# An antibody Fv against the Bacteroidota Rho-binding antiterminator

Target sequence: MKREPYHPISCDFHSELELLAMRGTACEIVYLDEKDQTRTITDQIADLYTRRKEEFLLLRNGLTIRLDRLVSVNGMALKNYC

Starting heavy and light chains, each numbered sequentially: VH: QVQLVQSGAEVKKPGSSVKVSCKASGYDLTDDVIHWVRQAPGQGLEWMGWIHQHSGFTQYNEKFKGRVTITADKSTSTAYMELSSLRSEDTAVYYCARMTDYSGYWGQGTTVTVSS VL: DIQMTQSPSSLSASVGDRVTITCKASQNIGDYLAWYQQKPGKAPKSLISSGSSLQSGVPSRFSGSGSGTDFTLTISSLQPEDFATYFCQQNYSQPYTFGQGTKVEIK

This is the structural model for those sequences.
């Protein structure tokens, strides 16, 4: 699988993810998987972390998603945060 | 090539503890979640929990009532599963596994026998 | 807990046969279902994730379908190396539970 360069998401969107993680409530997450297919899952954000200058979220089901692969969280689309 | 190599078989008495190791080779797995799954003789598979090695975050199957502790040593790329207060029904093969949407790797399994 | 029920528990088939194994979840799990193959004395091998996504290195004769509660693993033309036990697993909600297994035996 080819690996695309990481593009940081907006600080405002990252802050929204931090708030969701602190609340511990399930949120609807839409993201692009490793095959560029859109996936939807409802789960709690267990952690937000940085590795090798890339930012990720960890879901309680153990799934990790690079933040620039997110499409929306609870209907809040990433592209709306410039 | 990615491999998960587990510690060797163990024979334990009821009431004791066992700690199984799972060492990654071929690349650094600290970005991945490592699951622990067991299989009693002639039985199906039972999920025990997972650890995200980089952050140290864990999740456990509540069935084990806090008897299971999953840890990791990032410096050695090794995850550990410790099961305490062993009972005869804990006799099983214990597996570590990396499970992703694209690829999955399983350790060879560690047989734990609990007998008096 | 989400119960996963596989059918059949065992089957006998010949090389070249089309084999179908079903898995039913006790509640809607979307497409958060994986399939595994296990041979005696060996660790499980991941076959399919997310209901239908073929894992790296798995032959194309394996396919998965379904969503919600009803899922199917299909082997289009059974090969000698496919005689094994197959498990489904849901990864929708903890604890992640497995089906009881389906043993595929040579006829």
């Amino acid at each position: 699988m080819k690996r695309e360069p990481y593009h940081p998401i907006s600080c405002d969107f990252h802050s929204e993810l931090e708030l969701l993680a602190m609340r511990g409530t399930a949120c609807e997450i839409v993201y692009l998987d490793e095959k560029d297919q859109t996936r939807t899952i409802t789960d709690q954000i267990a952690d937000l972390y940085t590795r090798r200058k890339e930012e990720f979220l960890l879901l309680r089901n153990g799934l990790t998603i690079r933040l620039d692969r997110l499409v929306s969280v609870n209907g809040m689309a990433l592209k709306n945060y410039c | 090539q990615v491999q998960l190599v587990q510690s060797g078989a163990e024979v334990k008495k009821p009431g004791s503890s066992v700690k199984v190791s799972c060492k990654a080779s071929g690349y650094d797995l600290t970005d991945d979640v490592i699951h622990w799954v067991r299989q009693a003789p002639g039985q199906g598979l039972e999920w025990m929990g997972w650890i995200h090695q980089h952050s140290g975050f864990t999740q456990y199957n509540e069935k084990f009532k806090g008897r299971v502790t999953i840890t990791a040593d990032k410096s050695t790329s090794t995850a550990y599963m410790e099961l305490s207060s062993l009972r005869s029904e804990d006799t099983a093969v214990y597996y570590c596994a990396r499970m992703t949407d694209y690829s999955g790797y399983w350790g060879q399994g560690t047989t734990v026998t609990v007998s008096s | 807990d989400i119960q996963m029920t596989q059918s059949p528990s065992s089957l006998s088939a010949s090389v070249g046969d089309r084999v179908t194994i079903t898995c039913k979840a006790s509640q809607n799990i979307g497409d958060y279902l994986a399939w595994y193959q296990q041979k005696p004395g060996k660790a499980p091998k991941s076959l399919i994730s997310s209901g239908s996504s073929l894992q790296s290195g798995v032959p194309s004769r394996f396919s998965g379908s379904g969503s919600g509660t009803d899922f199917t693993l299909t082997i289009s033309s059974l090969q000698p190396e496919d005689f094994a036990t197959y498990f489904c697993q849901q990864n929708y909600s903890q604890p992640y539970t497995f089906g009881q297994g389906t043993k595929v035996e040579i006829k």

All structures and binding outcomes here are computational predictions, and none has been measured.

## CDR-H3, heavy W50 and CDR-L2

Trial 1 made heavy D101->R/Y102->N, and computed binding went down. Heavy Y102 had packed against target E34, while heavy D101 only grazed target Y31, E34 and L63. The variant could not be placed reliably, so its contacts are unknown. Losing the aromatic ring may have mattered, but the two replacements were not tested separately.

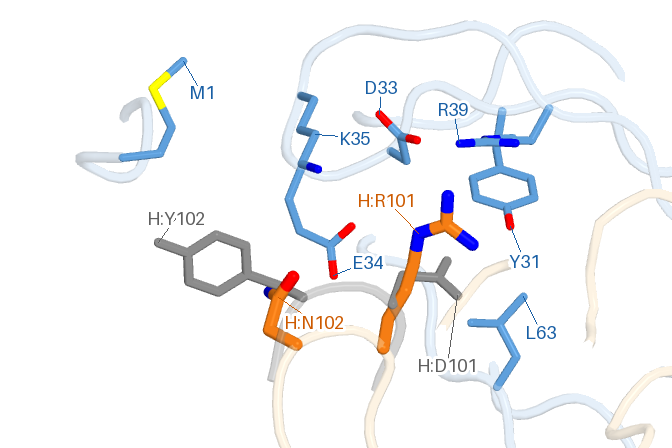
Heavy D101->R/Y102->N near target Y31, E34 and L63, with old side chains in gray, new ones in orange and target residues in blue. These views use one predicted model apiece and draw its polar contacts as dashes; the description keeps to bonds found in a majority of the models.

In trial 2, heavy W50->K/D101->W gave weaker predicted binding. Heavy W50 had lain against target L58, R60, N61 and G62 and hydrogen-bonded to the R60 backbone. A flexible, positive lysine seems a poor substitute for a broad ring beside an arginine, though the pose was uncertain and the replacement at heavy 101 may have contributed.

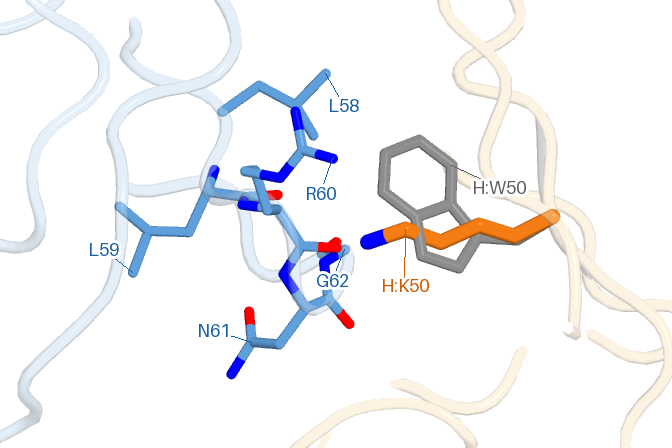
Heavy W50->K, laid onto the earlier design's pose, with target L58, R60, N61 and G62.

Light L54->D, in trial 3, left computed binding about level. The leucine had only brushed target K35. An aspartate could in principle pair with that lysine, but no dependable pose emerged to show it. The starting sequence remained the working design.

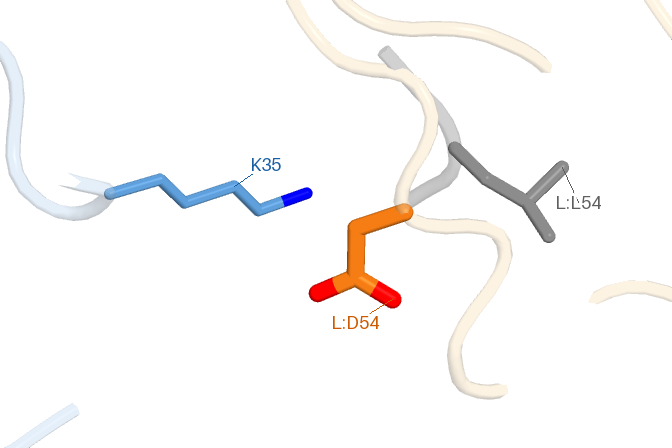
Light L54->D beside target K35.

## The surfaces around target L58 and R51

Trial 4 introduced heavy F57->V and produced a predicted gain. The phenylalanine had packed on target A46 and L58; the valine kept L58 and met D47 instead of A46. Elsewhere, heavy Y102 gained packing on target D33, and light Q94 gained a hydrogen bond to target R60. The smaller hydrophobic side chain may have let the surrounding loops settle better. Heavy V57 entered the working design.

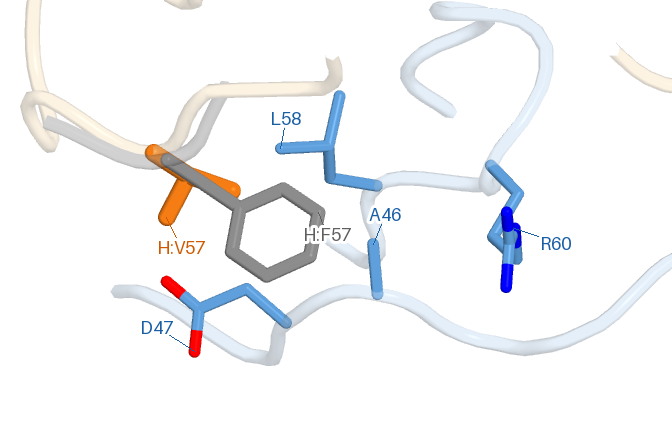
Heavy F57->V with target A46, D47, L58 and R60.

With heavy D28->E/D31->W, trial 5 ranked lower. Each aspartate had formed salt bridges with target R51 and R52. Heavy E28 kept only the bridge to R52, heavy W31 scarcely reached R51, and heavy H54 lost its packing on R51. Reduced charge pairing with these arginines was a likely cause, although the trial did not separate the replacements.

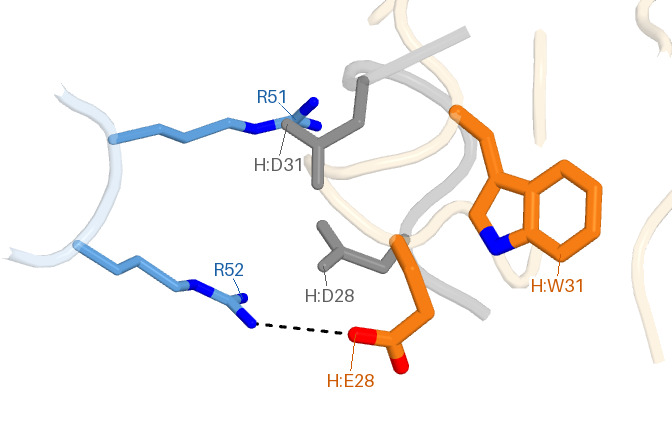
Heavy D28->E/D31->W facing target R51 and R52.

Trial 6, heavy T30->S, made no appreciable difference to predicted binding. Serine hydrogen-bonded to target R51 just as threonine had, suggesting that the threonine methyl group added little. The working design kept T30.

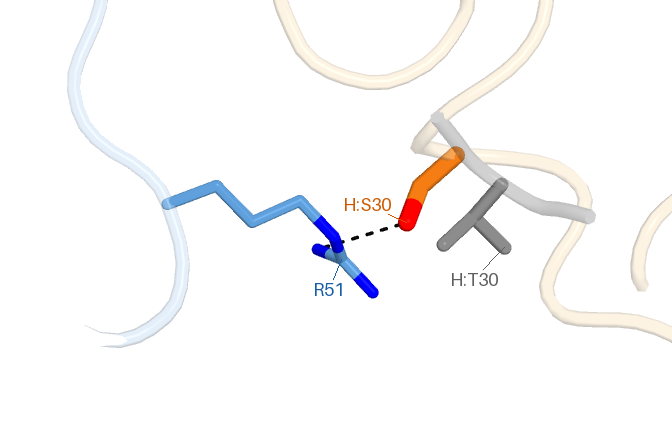
Heavy T30->S next to target R51.

## Heavy positions 33, 52 and 28

In trial 7, heavy V33->Y sent computed binding sharply down. The valine had rested on target G62, where the absence of a side chain allows a close approach to the backbone. Tyrosine was probably too large for that space, though the variant gave no reliable structure in which to check.

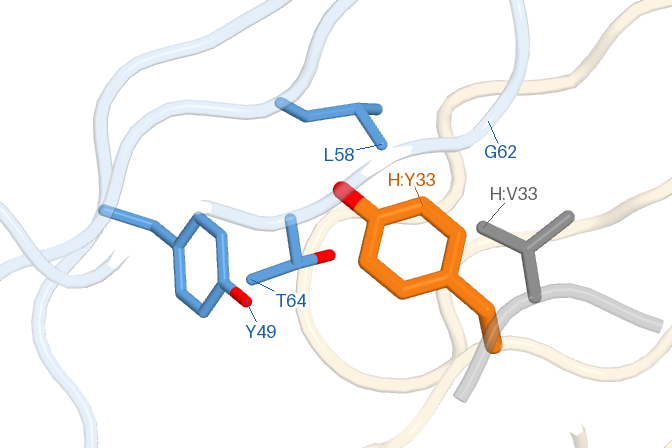
Heavy V33->Y with target Y49, L58, G62 and T64.

Heavy H52->V, in trial 8, was much less likely to bind, by the model. The histidine had both hydrogen-bonded to target Y49 and packed against Y49 and L58. The new pose was uncertain, but valine has neither a flat ring nor a polar side-chain atom to do the same jobs.

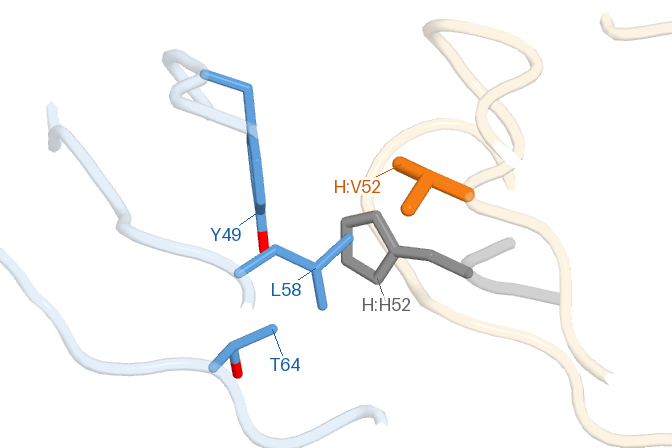
Heavy H52->V near target Y49, L58 and T64.

Trial 9 tried heavy H52->K, with a large predicted loss. Again the complex could not be modelled with confidence. Lysine can donate hydrogen bonds, so polarity alone was apparently not enough. Taken with the valine result, this suggested that target Y49 and L58 suit histidine's combination of a compact ring and hydrogen bonding.

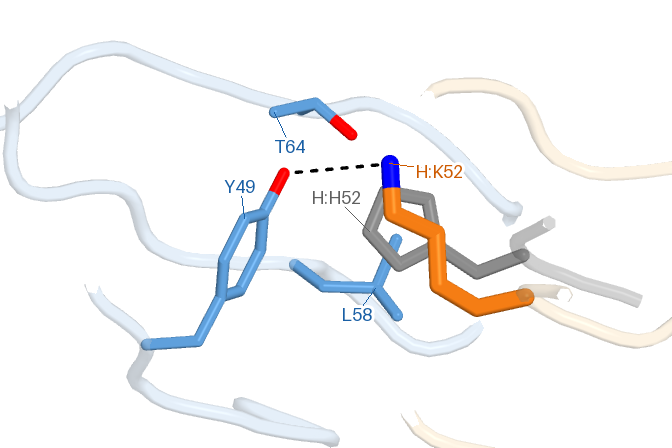
Heavy H52->K near target Y49, L58 and T64.

Predicted binding was weaker for heavy D28->Y in trial 10. The aspartate's salt bridges to target R51 and R52 disappeared, and the tyrosine made no lasting contact with the target. This single replacement supported the value of a negative charge at heavy 28.

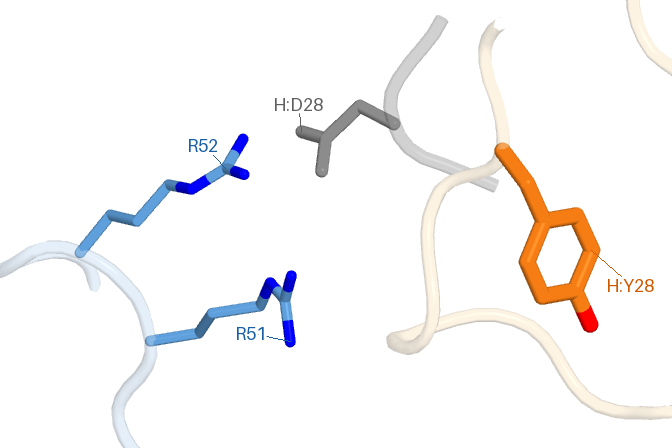
Heavy D28->Y beside target R51 and R52.

Trial 11 placed heavy V33->F in the working design, and it ranked far lower. Like tyrosine, phenylalanine gave no trustworthy pose in place of the valine on target G62. Since the loss occurred with or without a hydroxyl, the bulk of the ring was the likelier problem.

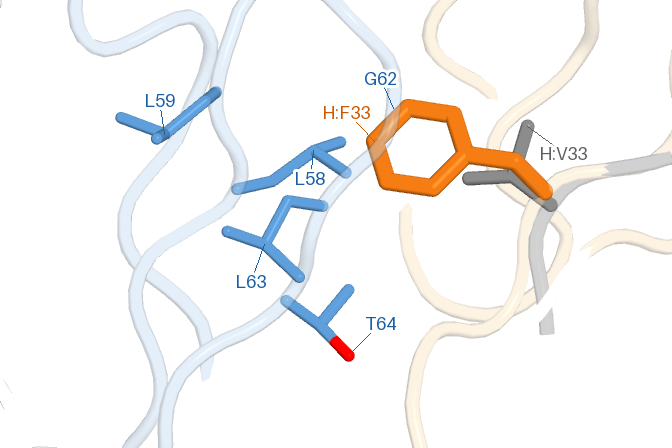
Heavy V33->F, laid onto the earlier design's pose, with target L58, G62 and T64.

## The target strand from D47 to R51

Trial 12 combined heavy H54->F with light G30->N, and computed binding went up. Heavy H54 had packed on target Y49 and R51 and hydrogen-bonded to R51 and the T50 backbone. Phenylalanine gave up those bonds and packed along Y49, T50 and R51. An aromatic face can suit both a tyrosine ring and an arginine's flat charged group. Light 30 made no persistent target contact before or after, which pointed toward the phenylalanine without isolating its effect. Both replacements were carried forward.

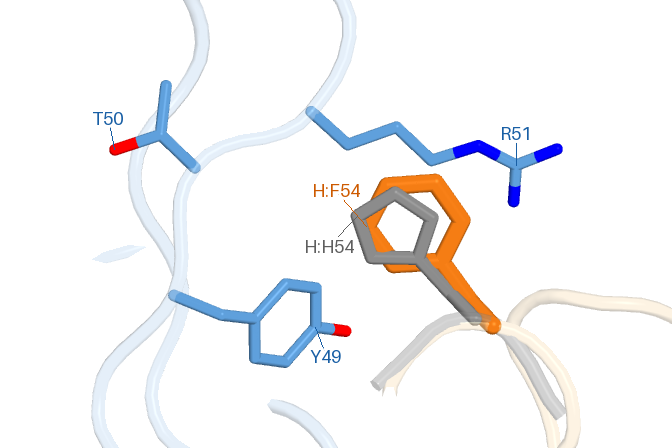
Heavy H54->F against target Y49, T50 and R51.

In trial 13, heavy D31->W on its own made predicted binding much weaker. The tryptophan packed on target R51 and R52, but the aspartate's salt bridge to R51 was gone. Farther away, heavy Y102 lost its packing on target D33 and its hydrogen bond to target R39, while heavy D101 moved away from the like-charged D33. Ring packing apparently could not make up for the missing charge pair and the disturbance of CDR-H3.

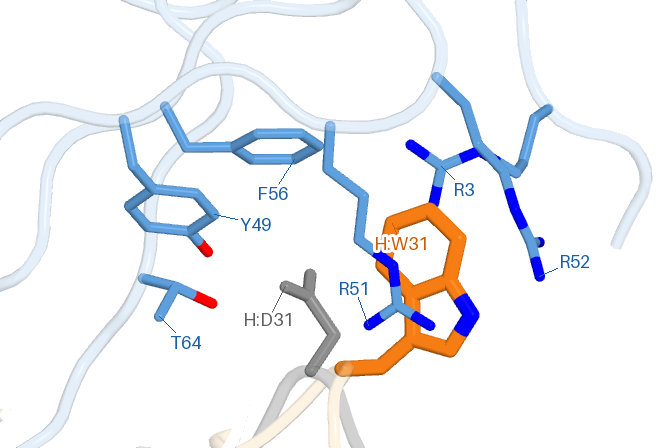
Heavy D31->W with target Y49, R51 and R52.

A large predicted loss followed heavy S55->H in trial 14. The serine had made only slight contact with target D47 and L58, whereas histidine hydrogen-bonded to D47 and packed on D47 and Y49. Heavy D101 also gained a salt bridge to target R39, although heavy D28 lost its bridge to target R51. These contacts did not readily explain so large a drop, and the added ones were no guarantee of a higher rank.

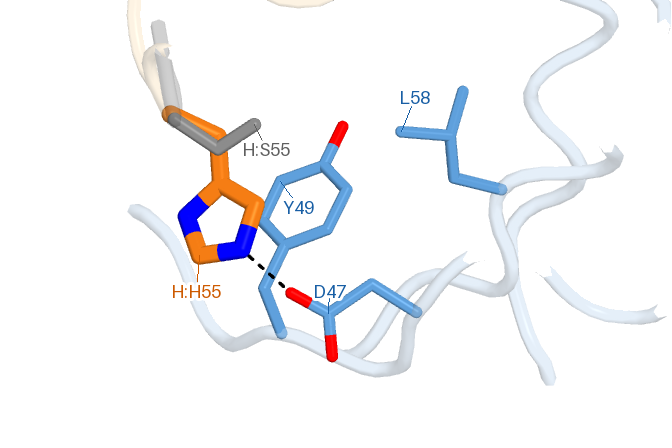
Heavy S55->H with target D47, Y49 and L58.

Trial 15 paired heavy T30->V/D31->W, and computed binding fell steeply. Valine lost the threonine's hydrogen bond to target R51, and tryptophan again traded the salt bridge for packing. Heavy Y102 lost its hydrogen bond and packing with target D33 and picked up contact with target M1. Heavy D31->W had already caused a large loss alone, so the valine's own cost remained unclear.

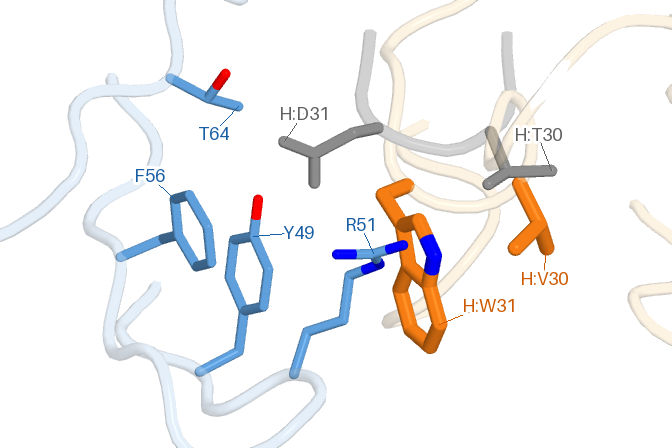
Heavy T30->V/D31->W near target Y49, R51 and F56.

## CDR-L3 and the target R60–N61 loop

With light Q94->V in trial 16, predicted binding was much stronger. Glutamine had hydrogen-bonded to target R60, including its backbone; valine instead packed on R60 and N61. A short, branched side chain may fit the nonpolar parts of these residues better than a flexible amide.

The effects reached across the interface. Heavy D31 gained packing on target R51, heavy D101 formed a salt bridge with target R39, and light N30 hydrogen-bonded to the target T40 backbone. Hydrogen bonds were lost from heavy Y102 and light S53 to target R39, and from light Y32 to the target T42 backbone. The gain may therefore have reflected a wider adjustment as well as local packing. Light V94 joined the working design.

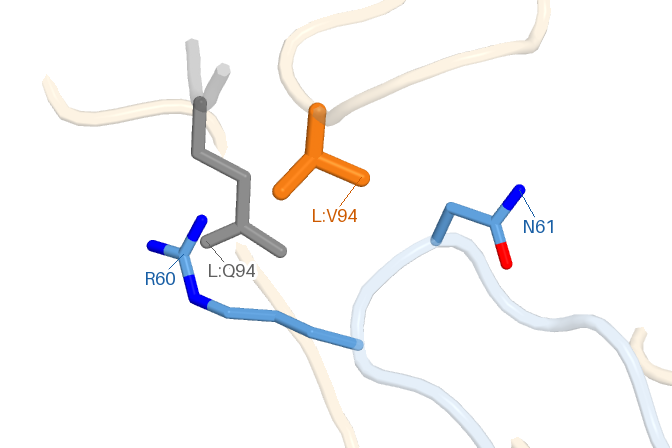
Light Q94->V against target R60 and N61.

## The resulting interface

The best design carried heavy H54->F/F57->V and light G30->N/Q94->V. It ranked far above the start in predicted binding, and its interface was modelled with confidence.

Its sequence: VH: QVQLVQSGAEVKKPGSSVKVSCKASGYDLTDDVIHWVRQAPGQGLEWMGWIHQFSGVTQYNEKFKGRVTITADKSTSTAYMELSSLRSEDTAVYYCARMTDYSGYWGQGTTVTVSS VL: DIQMTQSPSSLSASVGDRVTITCKASQNINDYLAWYQQKPGKAPKSLISSGSSLQSGVPSRFSGSGSGTDFTLTISSLQPEDFATYFCQQNYSVPYTFGQGTKVEIK

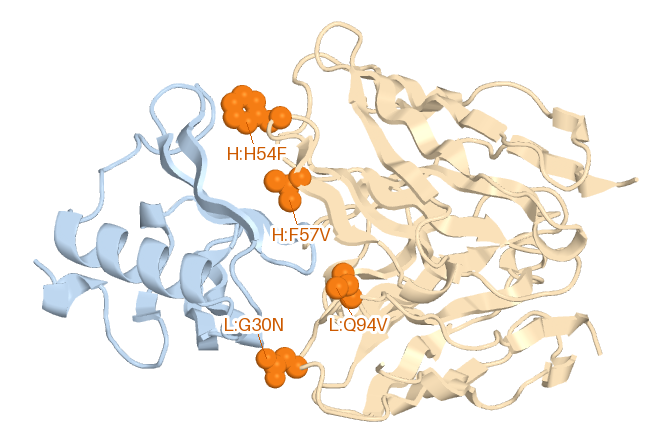
The whole final complex, with the target in pale blue, the binder in pale orange and side chains that differ from the start as orange spheres.

At target R51 and R52, the predictions favored negative charge, supplied by heavy D28 and D31, with either threonine or serine at heavy 30. Around target Y49 and L58, they favored histidine at heavy 52, a small serine at heavy 55 and a compact valine at heavy 57. Phenylalanine suited heavy 54, though it was tested only together with light N30.

On the target stretch from R60 to G62, the favored arrangement was close packing by heavy W50, heavy V33 and light V94, with hydrogen bonds from heavy Q59 and light Y96. On the other side, heavy D101 and light D31 paired with target R39, heavy Y102 covered target D33 to K35, and light Y32 and Y92 lay along target R39 to T42. Those roles rested mainly on modelled contacts, since none of these residues was replaced alone.

The predictions argued against aromatic residues at heavy 28, 31 or 33, valine or lysine at heavy 52, and histidine at heavy 55. Overall, they favored keeping the charge pairs with the target's arginines and fitting the hydrophobic side chains to the space available.